Biochemist: What is the starting design, and how does it sit? The target is a DUF4469 domain-containing protein from an unclassified Treponema, possibly just one domain of it.

Target sequence: MARTTGRNTRTDRRISLSASTPSASLAVRSVRTDAENRAGVGDYIRILGRDLHFEPEDARCGVFFVDGSAARSPEYEVVTNEVVVARVPAGLSAGPYLLRLRRSGGEGGYHELGASSVFIVE

Starting minibinder, 63 residues: VSDYEELREWLRREFREIRRLFRRAKRADGASPEERRRLWRELMEAFRRLEREYIERLERLRQ

The predicted pose of the binder on its target:
């Protein structure tokens, strides 16, 4: 089992009434430039988090660039519970996107995780 | 027509606004630091609200 159930546990801070928000747990950077939350078409991005593992062969799972449509990353170099390295699809227009990671929920459904900031395709 | 298709149409409309805010924030790269900061904050707030609503709608579709 490669899944890790990680929540940030230094939450003695009472401010996190929405502490279980999945979108707050992903860190995304360009492999080429190290820029946060932005990368060019065809570049690889590195996603850090917890419980990230998905089956790349399952087309419903993966890294998606979402703006009303959903474009799935076509290639994955690394897929673990802590690290995903995925390619930005070649056909995307430059601009802002929701970056979503979809993985199996174990009940025939799926879970989505995301970065806490807009993702910019350049 | 599915509930997922309705969600996509809603998201498409919301992203028109996100793109508008993004372009405004980009054009302000040469503006005062205060104006630039305000526009980027406006974009981020709108984006976070959109993301929350998106997740909520998705969760309803999962049953």
């Amino acid at each position: 089992m490669a899944r890790t159930t990680g929540r940030n546990t230094r939450t003695d801070r009472r401010i996190s009434l929405s502490a279980s928000t999945p979108s707050a747990s992903l860190a995304v950077r360009s492999v080429r430039t190290d820029a946060e939350n932005r990368a060019g078409v065809g570049d690889y991005i590195r996603i850090l988090g917890r419980d990230l593992h998905f089956e790349p062969e399952d087309a419903r799972c993966g890294v998606f660039f979402v703006d009303g449509s959903a474009a799935r990353s076509p290639e994955y170099e690394v897929v673990t519970n802590e690290v995903v390295v995925a390619r930005v699809p070649a056909g995307l227009s430059a601009g802002p996107y929701l970056l979503r990671l979809r993985r199996s929920g174990g009940e025939g459904g799926y879970h989505e995780l995301g970065a806490s900031s807009v993702f910019i395709v350049e | 027509v599915s509930d997922y298709e309705e969600l996509r149409e809603w998201l498409r409309r919301e992203f028109r606004e996100i793109r508008r805010l993004f372009r405004r924030a980009k054009r302000a790269d040469g503006a005062s630091p205060e104006e630039r900061r305000r526009l980027w904050r406006e974009l981020m707030e709108a984006f976070r609200r959109l993301e929350r609503e998106y997740i909520e709608r998705l969760e309803r579709l999962r049953q």

Structural biologist: It lays two helices against the target's strands and adjoining loops. On helix 1, Leu11, Arg12, Phe15, Ile18, Arg19 and Phe22 cover the target's Asp67–Gly68 loop, Gly95–Leu98 strand and Ile120, with Arg19 salt-bridged to Asp67. On helix 2, Met44, Phe47, Glu51 and Tyr54 reach the target's Tyr97, Leu98, Arg100 and Val118. All structures and binding effects here are computed judgments of a modelled interface, not measurements.

Biochemist: Each trial mutates the best binder so far, the incumbent. Does binding survive F22W intact?

Structural biologist: Yes, and it is predicted to improve. Phe22 on helix 1 lies against the target's Gly95, Pro96 and Ile120. Tryptophan keeps the first two and trades Ile120 for Ala94. Its broader ring plausibly suits a surface where small residues leave backbone exposed. This becomes the incumbent.

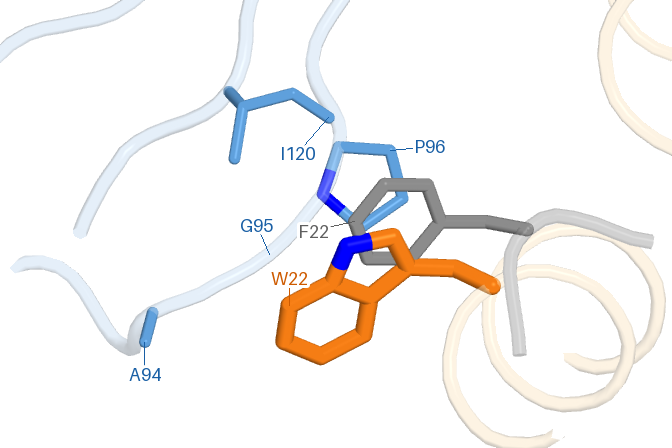
F22W near Ala94, Gly95, Pro96 and Ile120, with the old side chain gray, the new one orange and target residues blue. Only one of the repeated predictions is pictured each time, with dashes for its possible hydrogen bonds; a bond that most other predictions lack is treated as absent in the text.

Biochemist: Tighter or looser binding after R12H, I18Y, F47K and E51W together?

Structural biologist: Much looser, by prediction, and the binder docks differently. Lys47 pairs with the target's Asp67, where Phe47 had covered Leu98 and Val118. Trp51 moves to the Pro96 patch, Tyr18 loses it, and His12 leaves Gly68. Putting a charge on a hydrophobic surface may be costly, but no mutation is isolated.

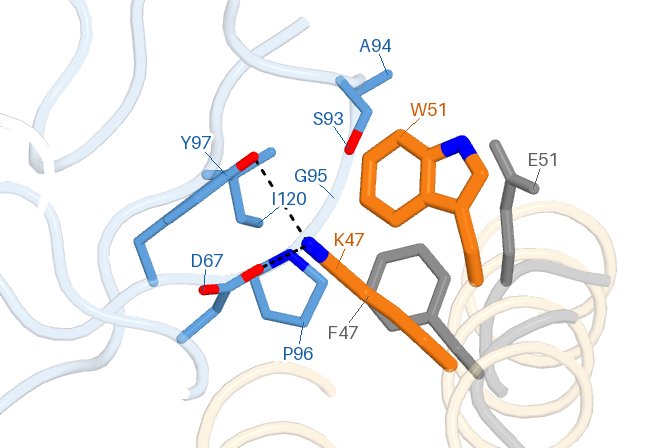
F47K and E51W near Asp67, Pro96 and Tyr97, with the old binder laid onto the new pose.

Biochemist: Should R8H, L11F, I18K and E51W go into affinity maturation as a set?

Structural biologist: No; they seem to undermine predicted binding badly. The incumbent's Arg8 hydrogen-bonds to the target's Gly68 backbone, Ile18 touches Pro96, and Leu11 and Glu51 meet Leu98. The variant has no reliable placement, so contacts cannot identify a culprit.

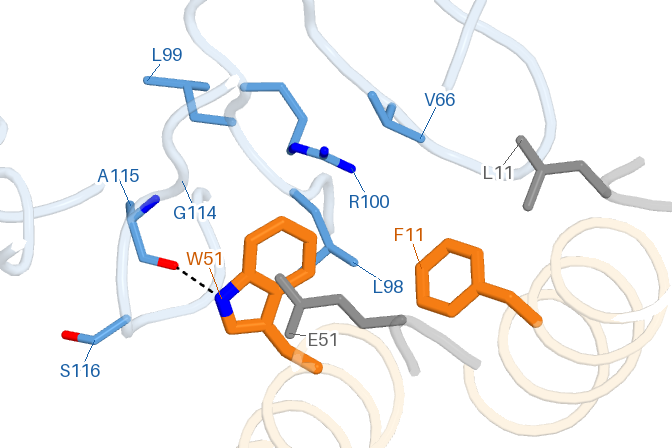
E51W and L11F near Val66, Leu98 and Arg100.

Biochemist: Rate R19A as positive, negative or null for affinity.

Structural biologist: Strongly negative, in the prediction. Arg19 pairs with the target's Asp67 and rests against Pro96. Alanine has no charge and only grazes the proline, so either loss could matter.

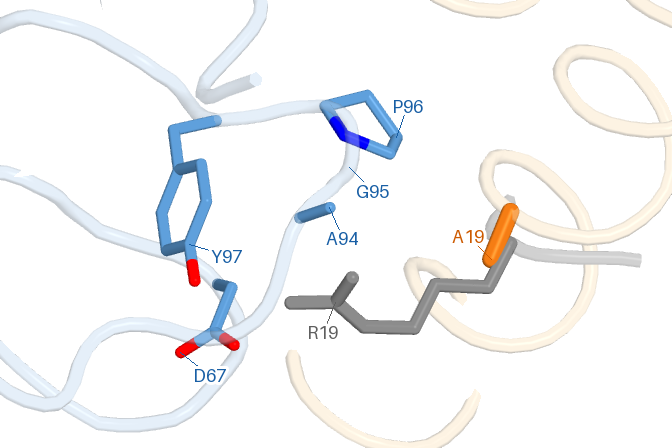
R19A near Asp67, Pro96 and Tyr97.

Biochemist: Does the L11Y variant bind more tightly than the incumbent?

Structural biologist: No; predicted binding is far weaker. Leu11 nestles among the target's Asp67, Gly68 and Leu98, while the tyrosine variant finds no dependable pose. The site may be too confined for a large ring with a hydroxyl.

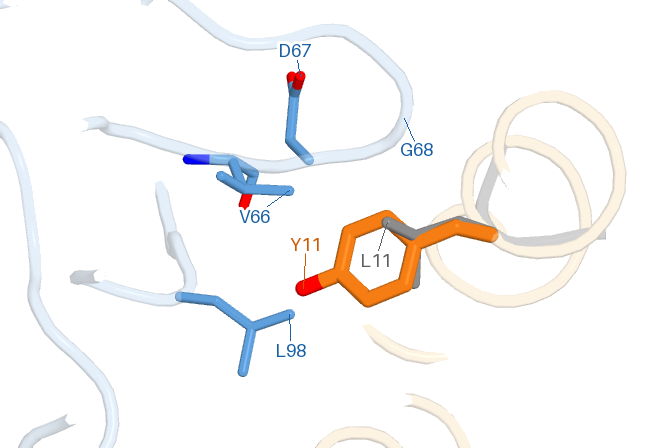
L11Y near Val66, Asp67, Gly68 and Leu98, with the variant laid onto the earlier pose.

Biochemist: Does binding survive L11I intact?

Structural biologist: No, it is predicted to weaken, though less than with tyrosine. Isoleucine retains the target's Gly68 but loses Asp67 and Leu98. It matches leucine in size but branches nearer the backbone, so shape seems to matter here.

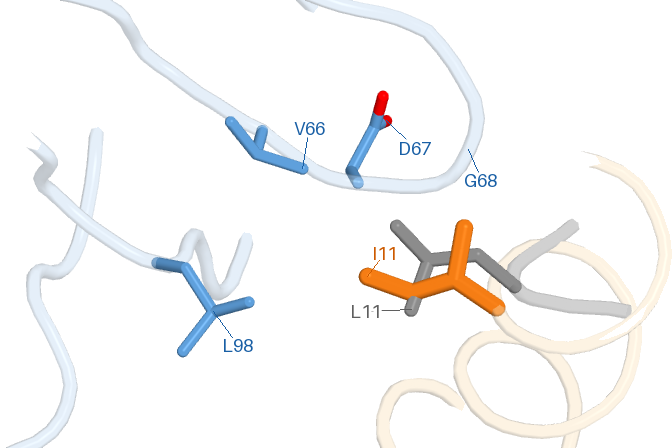
L11I near Val66, Asp67, Gly68 and Leu98.

Biochemist: Tighter or looser after R19K, F47Y, E59Q and Q63L?

Structural biologist: Neither, really, as modelled, so the incumbent stays. Lys19 preserves the Asp67 salt bridge and Pro96 contact. Tyr47 loses the target's Tyr97 but keeps Leu98 and Val118 and hydrogen-bonds to the Ser117 backbone. The binder's Tyr54 gains a hydrogen bond to Glu112, while positions 59 and 63 stay off the interface. The conservative swaps appear tolerated, at least together.

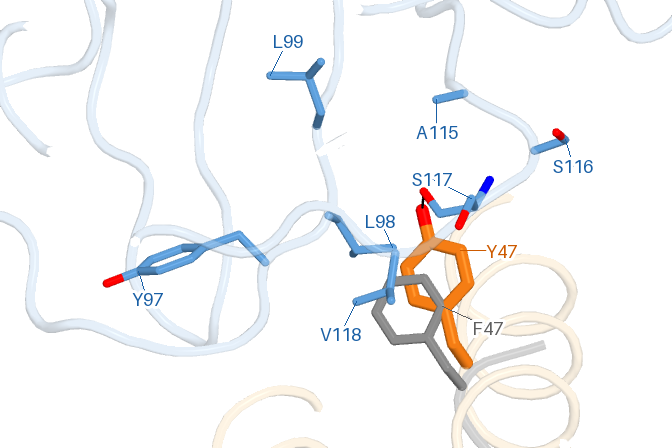
F47Y near Tyr97, Leu98, Ser117 and Val118.

Biochemist: Should R19M go into affinity maturation?

Structural biologist: No; it is expected to hurt binding severely. Methionine still lies against the target's Pro96 but cannot pair with Asp67, and the binder's Phe15 loses a Pro96 contact. Taken with alanine and lysine, this suggests that position 19 needs positive charge as well as length.

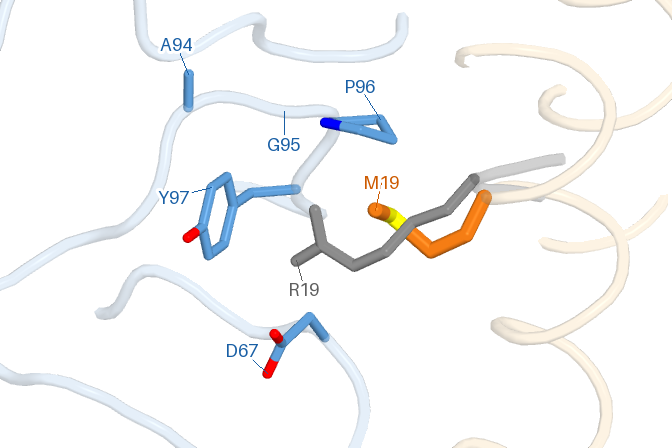
R19M near Asp67, Pro96 and Tyr97.

Biochemist: Is L58K positive, negative or null for affinity?

Structural biologist: Positive, most likely, going by the prediction. Leu58, late in helix 2, only brushes the target's Glu112, whereas lysine forms a salt bridge with it. That apparently outweighs the like charge of the target's nearby Arg102 and Phe15 slipping off Pro96. Lys58 joins Trp22 in the incumbent.

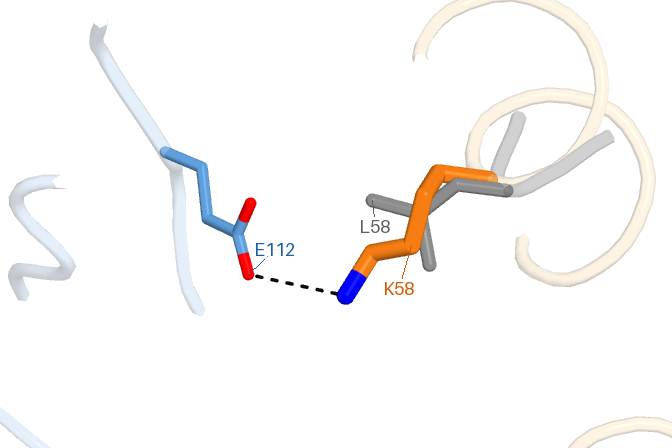
L58K beside Glu112.

Biochemist: Does the M44L variant bind more tightly than that incumbent?

Structural biologist: No, predicted binding is essentially unchanged. Met44 rests on the target's Ser117 and Val118, which the shorter leucine scarcely reaches. That contact seems to contribute little, and methionine stays.

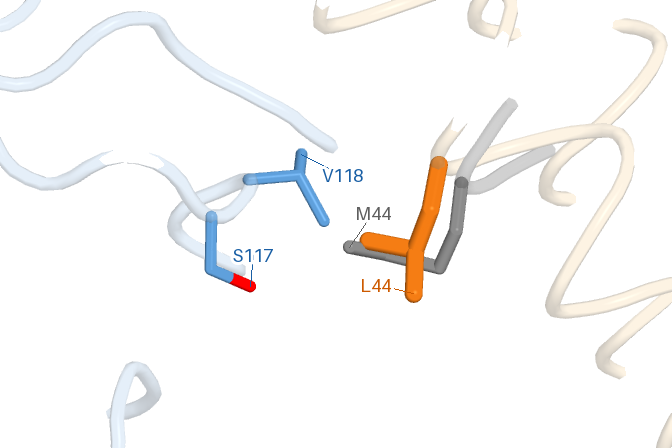
M44L near Ser117 and Val118.

Biochemist: Does binding survive E51S intact?

Structural biologist: Yes, it is predicted to hold about level. Glu51 touches the target's Leu98 and now pairs with Arg100; serine just skims Leu98 and Ala115. On the binder, Ile55 replaces Tyr54 against Arg100, and Leu11 gains contact with Asp67. The salt bridge looks dispensable, perhaps because these adjustments compensate. The incumbent stands.

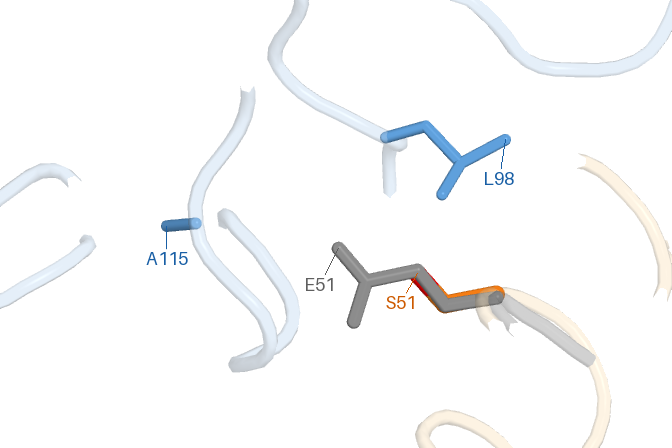
E51S near Leu98 and Ala115, with the old binder laid onto the new pose.

Biochemist: Tighter or looser after R8N, I18S, E51M and I55L?

Structural biologist: Far looser, computationally, with no trustworthy pose. In the incumbent, Arg8 and Ile55 only graze the target, Glu51 pairs with Arg100, and Ile18 covers Pro96. Serine could leave that proline poorly covered, but the mutations cannot be separated.

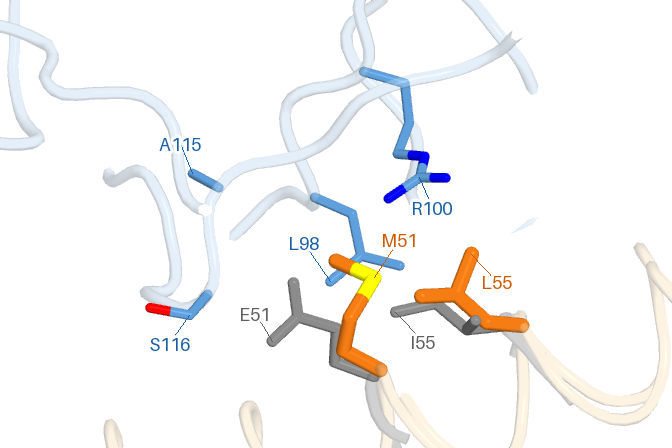
E51M and I55L near Leu98, Arg100, Ala115 and Ser116.

Biochemist: Should D29E go into affinity maturation?

Structural biologist: It is optional; predicted binding seems unaffected. This binder loop position keeps its charge, and neither side chain engages the target consistently. Asp29 stays.

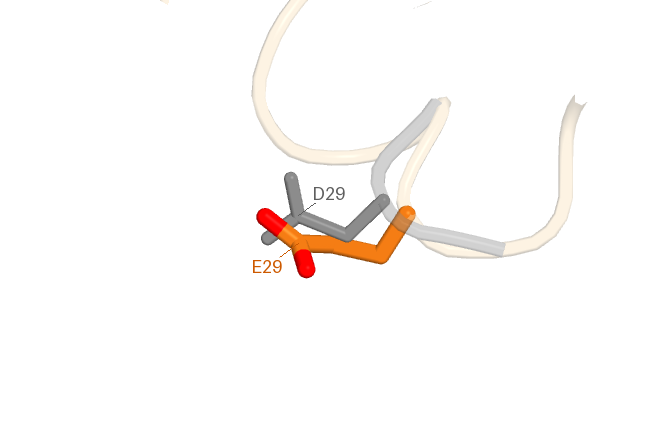
D29E, with the old binder laid onto the new pose and no target residue close enough to draw.

Biochemist: How do F15W, F47H, E51R and K58Y rate together for affinity?

Structural biologist: Heavily negative, as predicted, and no convincing complex emerges. Both phenylalanines had covered the target's Tyr97 and Leu98, while Glu51 and Lys58 paired with Arg100 and Glu112. The set changes the central packing and removes those charge pairs at once, so blame cannot be assigned.

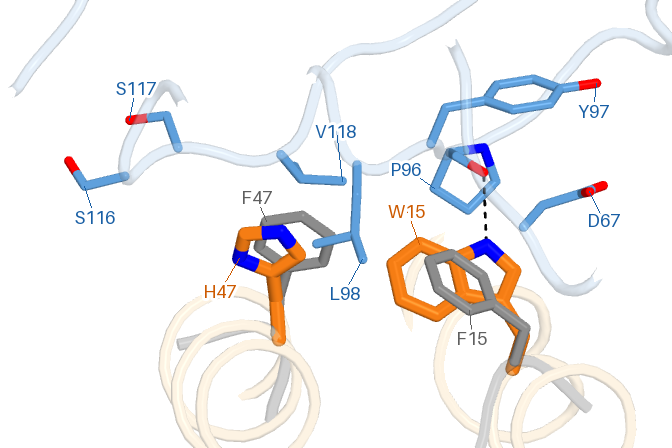
F15W and F47H near Asp67, Tyr97, Leu98 and Val118.

Biochemist: Does the variant with L43F, M44H, L50V and E51S bind more tightly than the incumbent?

Structural biologist: Yes, it is predicted to, and all four carry forward. Leu43 had no lasting contact, but Phe43 reaches the target's Pro96 and Val118. His44 only skims Val118, Val50 remains off the interface, and Ser51 meets Leu98 and Ser116, giving up the Arg100 pairing.

The pose also shifts. The binder's Arg19 adds hydrogen bonds to Tyr97 and the Ala94 backbone, and Phe47 gains Pro96, while Phe15 leaves Tyr97 and Leu98, and Tyr54 leaves Arg100. The new aromatic packing is a plausible contributor, but only E51S has a trial of its own, where it is neutral.

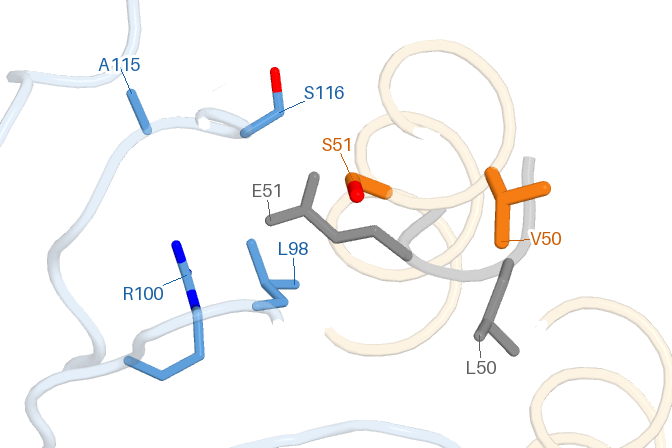
E51S and L50V near Leu98, Arg100, Ala115 and Ser116.

Biochemist: Does the new incumbent's binding survive R8S intact?

Structural biologist: Yes, with little predicted change. Arg8 hardly reaches the target's Gly68, whereas serine hydrogen-bonds to its backbone. Leu11 gains contact with Asp67, but Arg19 loses its new hydrogen bonds. These changes may cancel, and serine is not adopted.

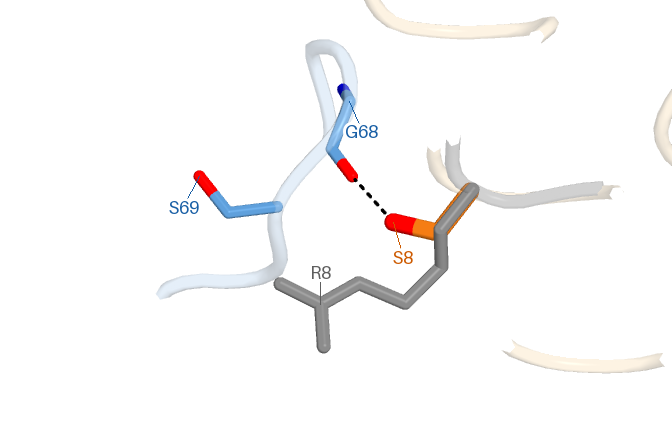
R8S near Gly68 and Ser69.

Biochemist: Tighter or looser after R8F?

Structural biologist: Neither, in the prediction. The ring settles against the target's Ser69 instead of grazing Gly68. Accepting such different side chains suggests that position 8 is peripheral. Arginine stays.

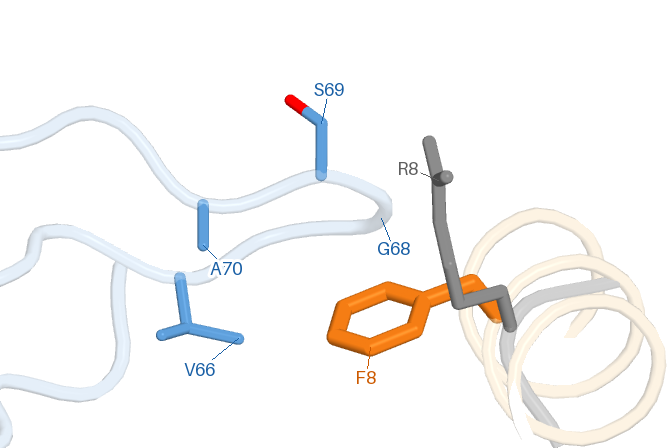
R8F near Val66, Gly68, Ser69 and Ala70.

Biochemist: Should L11V, F15M, H44K and K58N go into affinity maturation?

Structural biologist: No; predicted binding falls sharply, and the pose shifts. Val11 loosens its hold on the target's Gly68, Lys44 loses touch with the target, and Asn58 reduces the Glu112 salt bridge to a hydrogen bond. Met15 adds Tyr97 and Leu98, and Tyr54 regains Arg100, but Arg19, Phe47 and Ser51 each lose contact. The changes at 11 and 58 are suspects given earlier trials, though neither is isolated here.

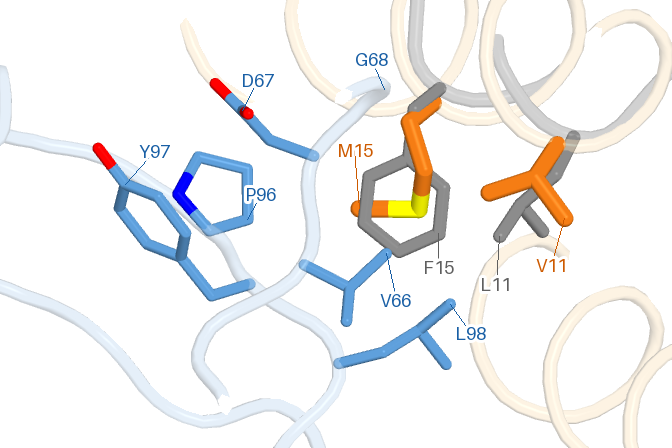
F15M and L11V near Asp67, Gly68, Tyr97 and Leu98, with the old binder laid onto the new pose.

Biochemist: Which design is best overall?

Structural biologist: The one carrying F22W, L43F, M44H, L50V, E51S and L58K. It has a confidently modelled interface and is predicted to bind far better than the start.

Final sequence: VSDYEELREWLRREFREIRRLWRRAKRADGASPEERRRLWREFHEAFRRVSREYIERKERLRQ

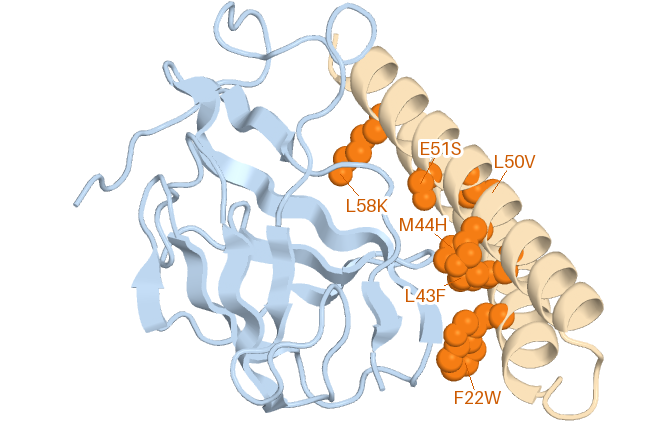
The final complex, with the target pale blue, the binder pale orange and side chains that differ from the start as orange spheres.

Biochemist: What does this target want from a binder?

Structural biologist: The predictions favor hydrophobic cover over its Gly95–Leu98 strand and Val118, with positive charges facing its acidic residues. On the binder, that means arginine, or probably lysine, at 19 for Asp67, and lysine at 58 for Glu112. They favor tryptophan at 22 over the target's Ala94–Pro96, and leucine at 11 against Gly68.

The binder's Phe15, Ile18, Phe43, Phe47, Tyr54 and Ile55 complete the packing, although none is tested alone. Positions 8, 29 and 44 tolerate the single mutations tried, and serine suffices at 51. The predictions argue against removing the charge at 19 or replacing Leu11 with tyrosine or isoleucine. Less specifically, they discourage combinations that put polar or charged side chains at 18 or 47, where the binder covers the target's hydrophobic surface.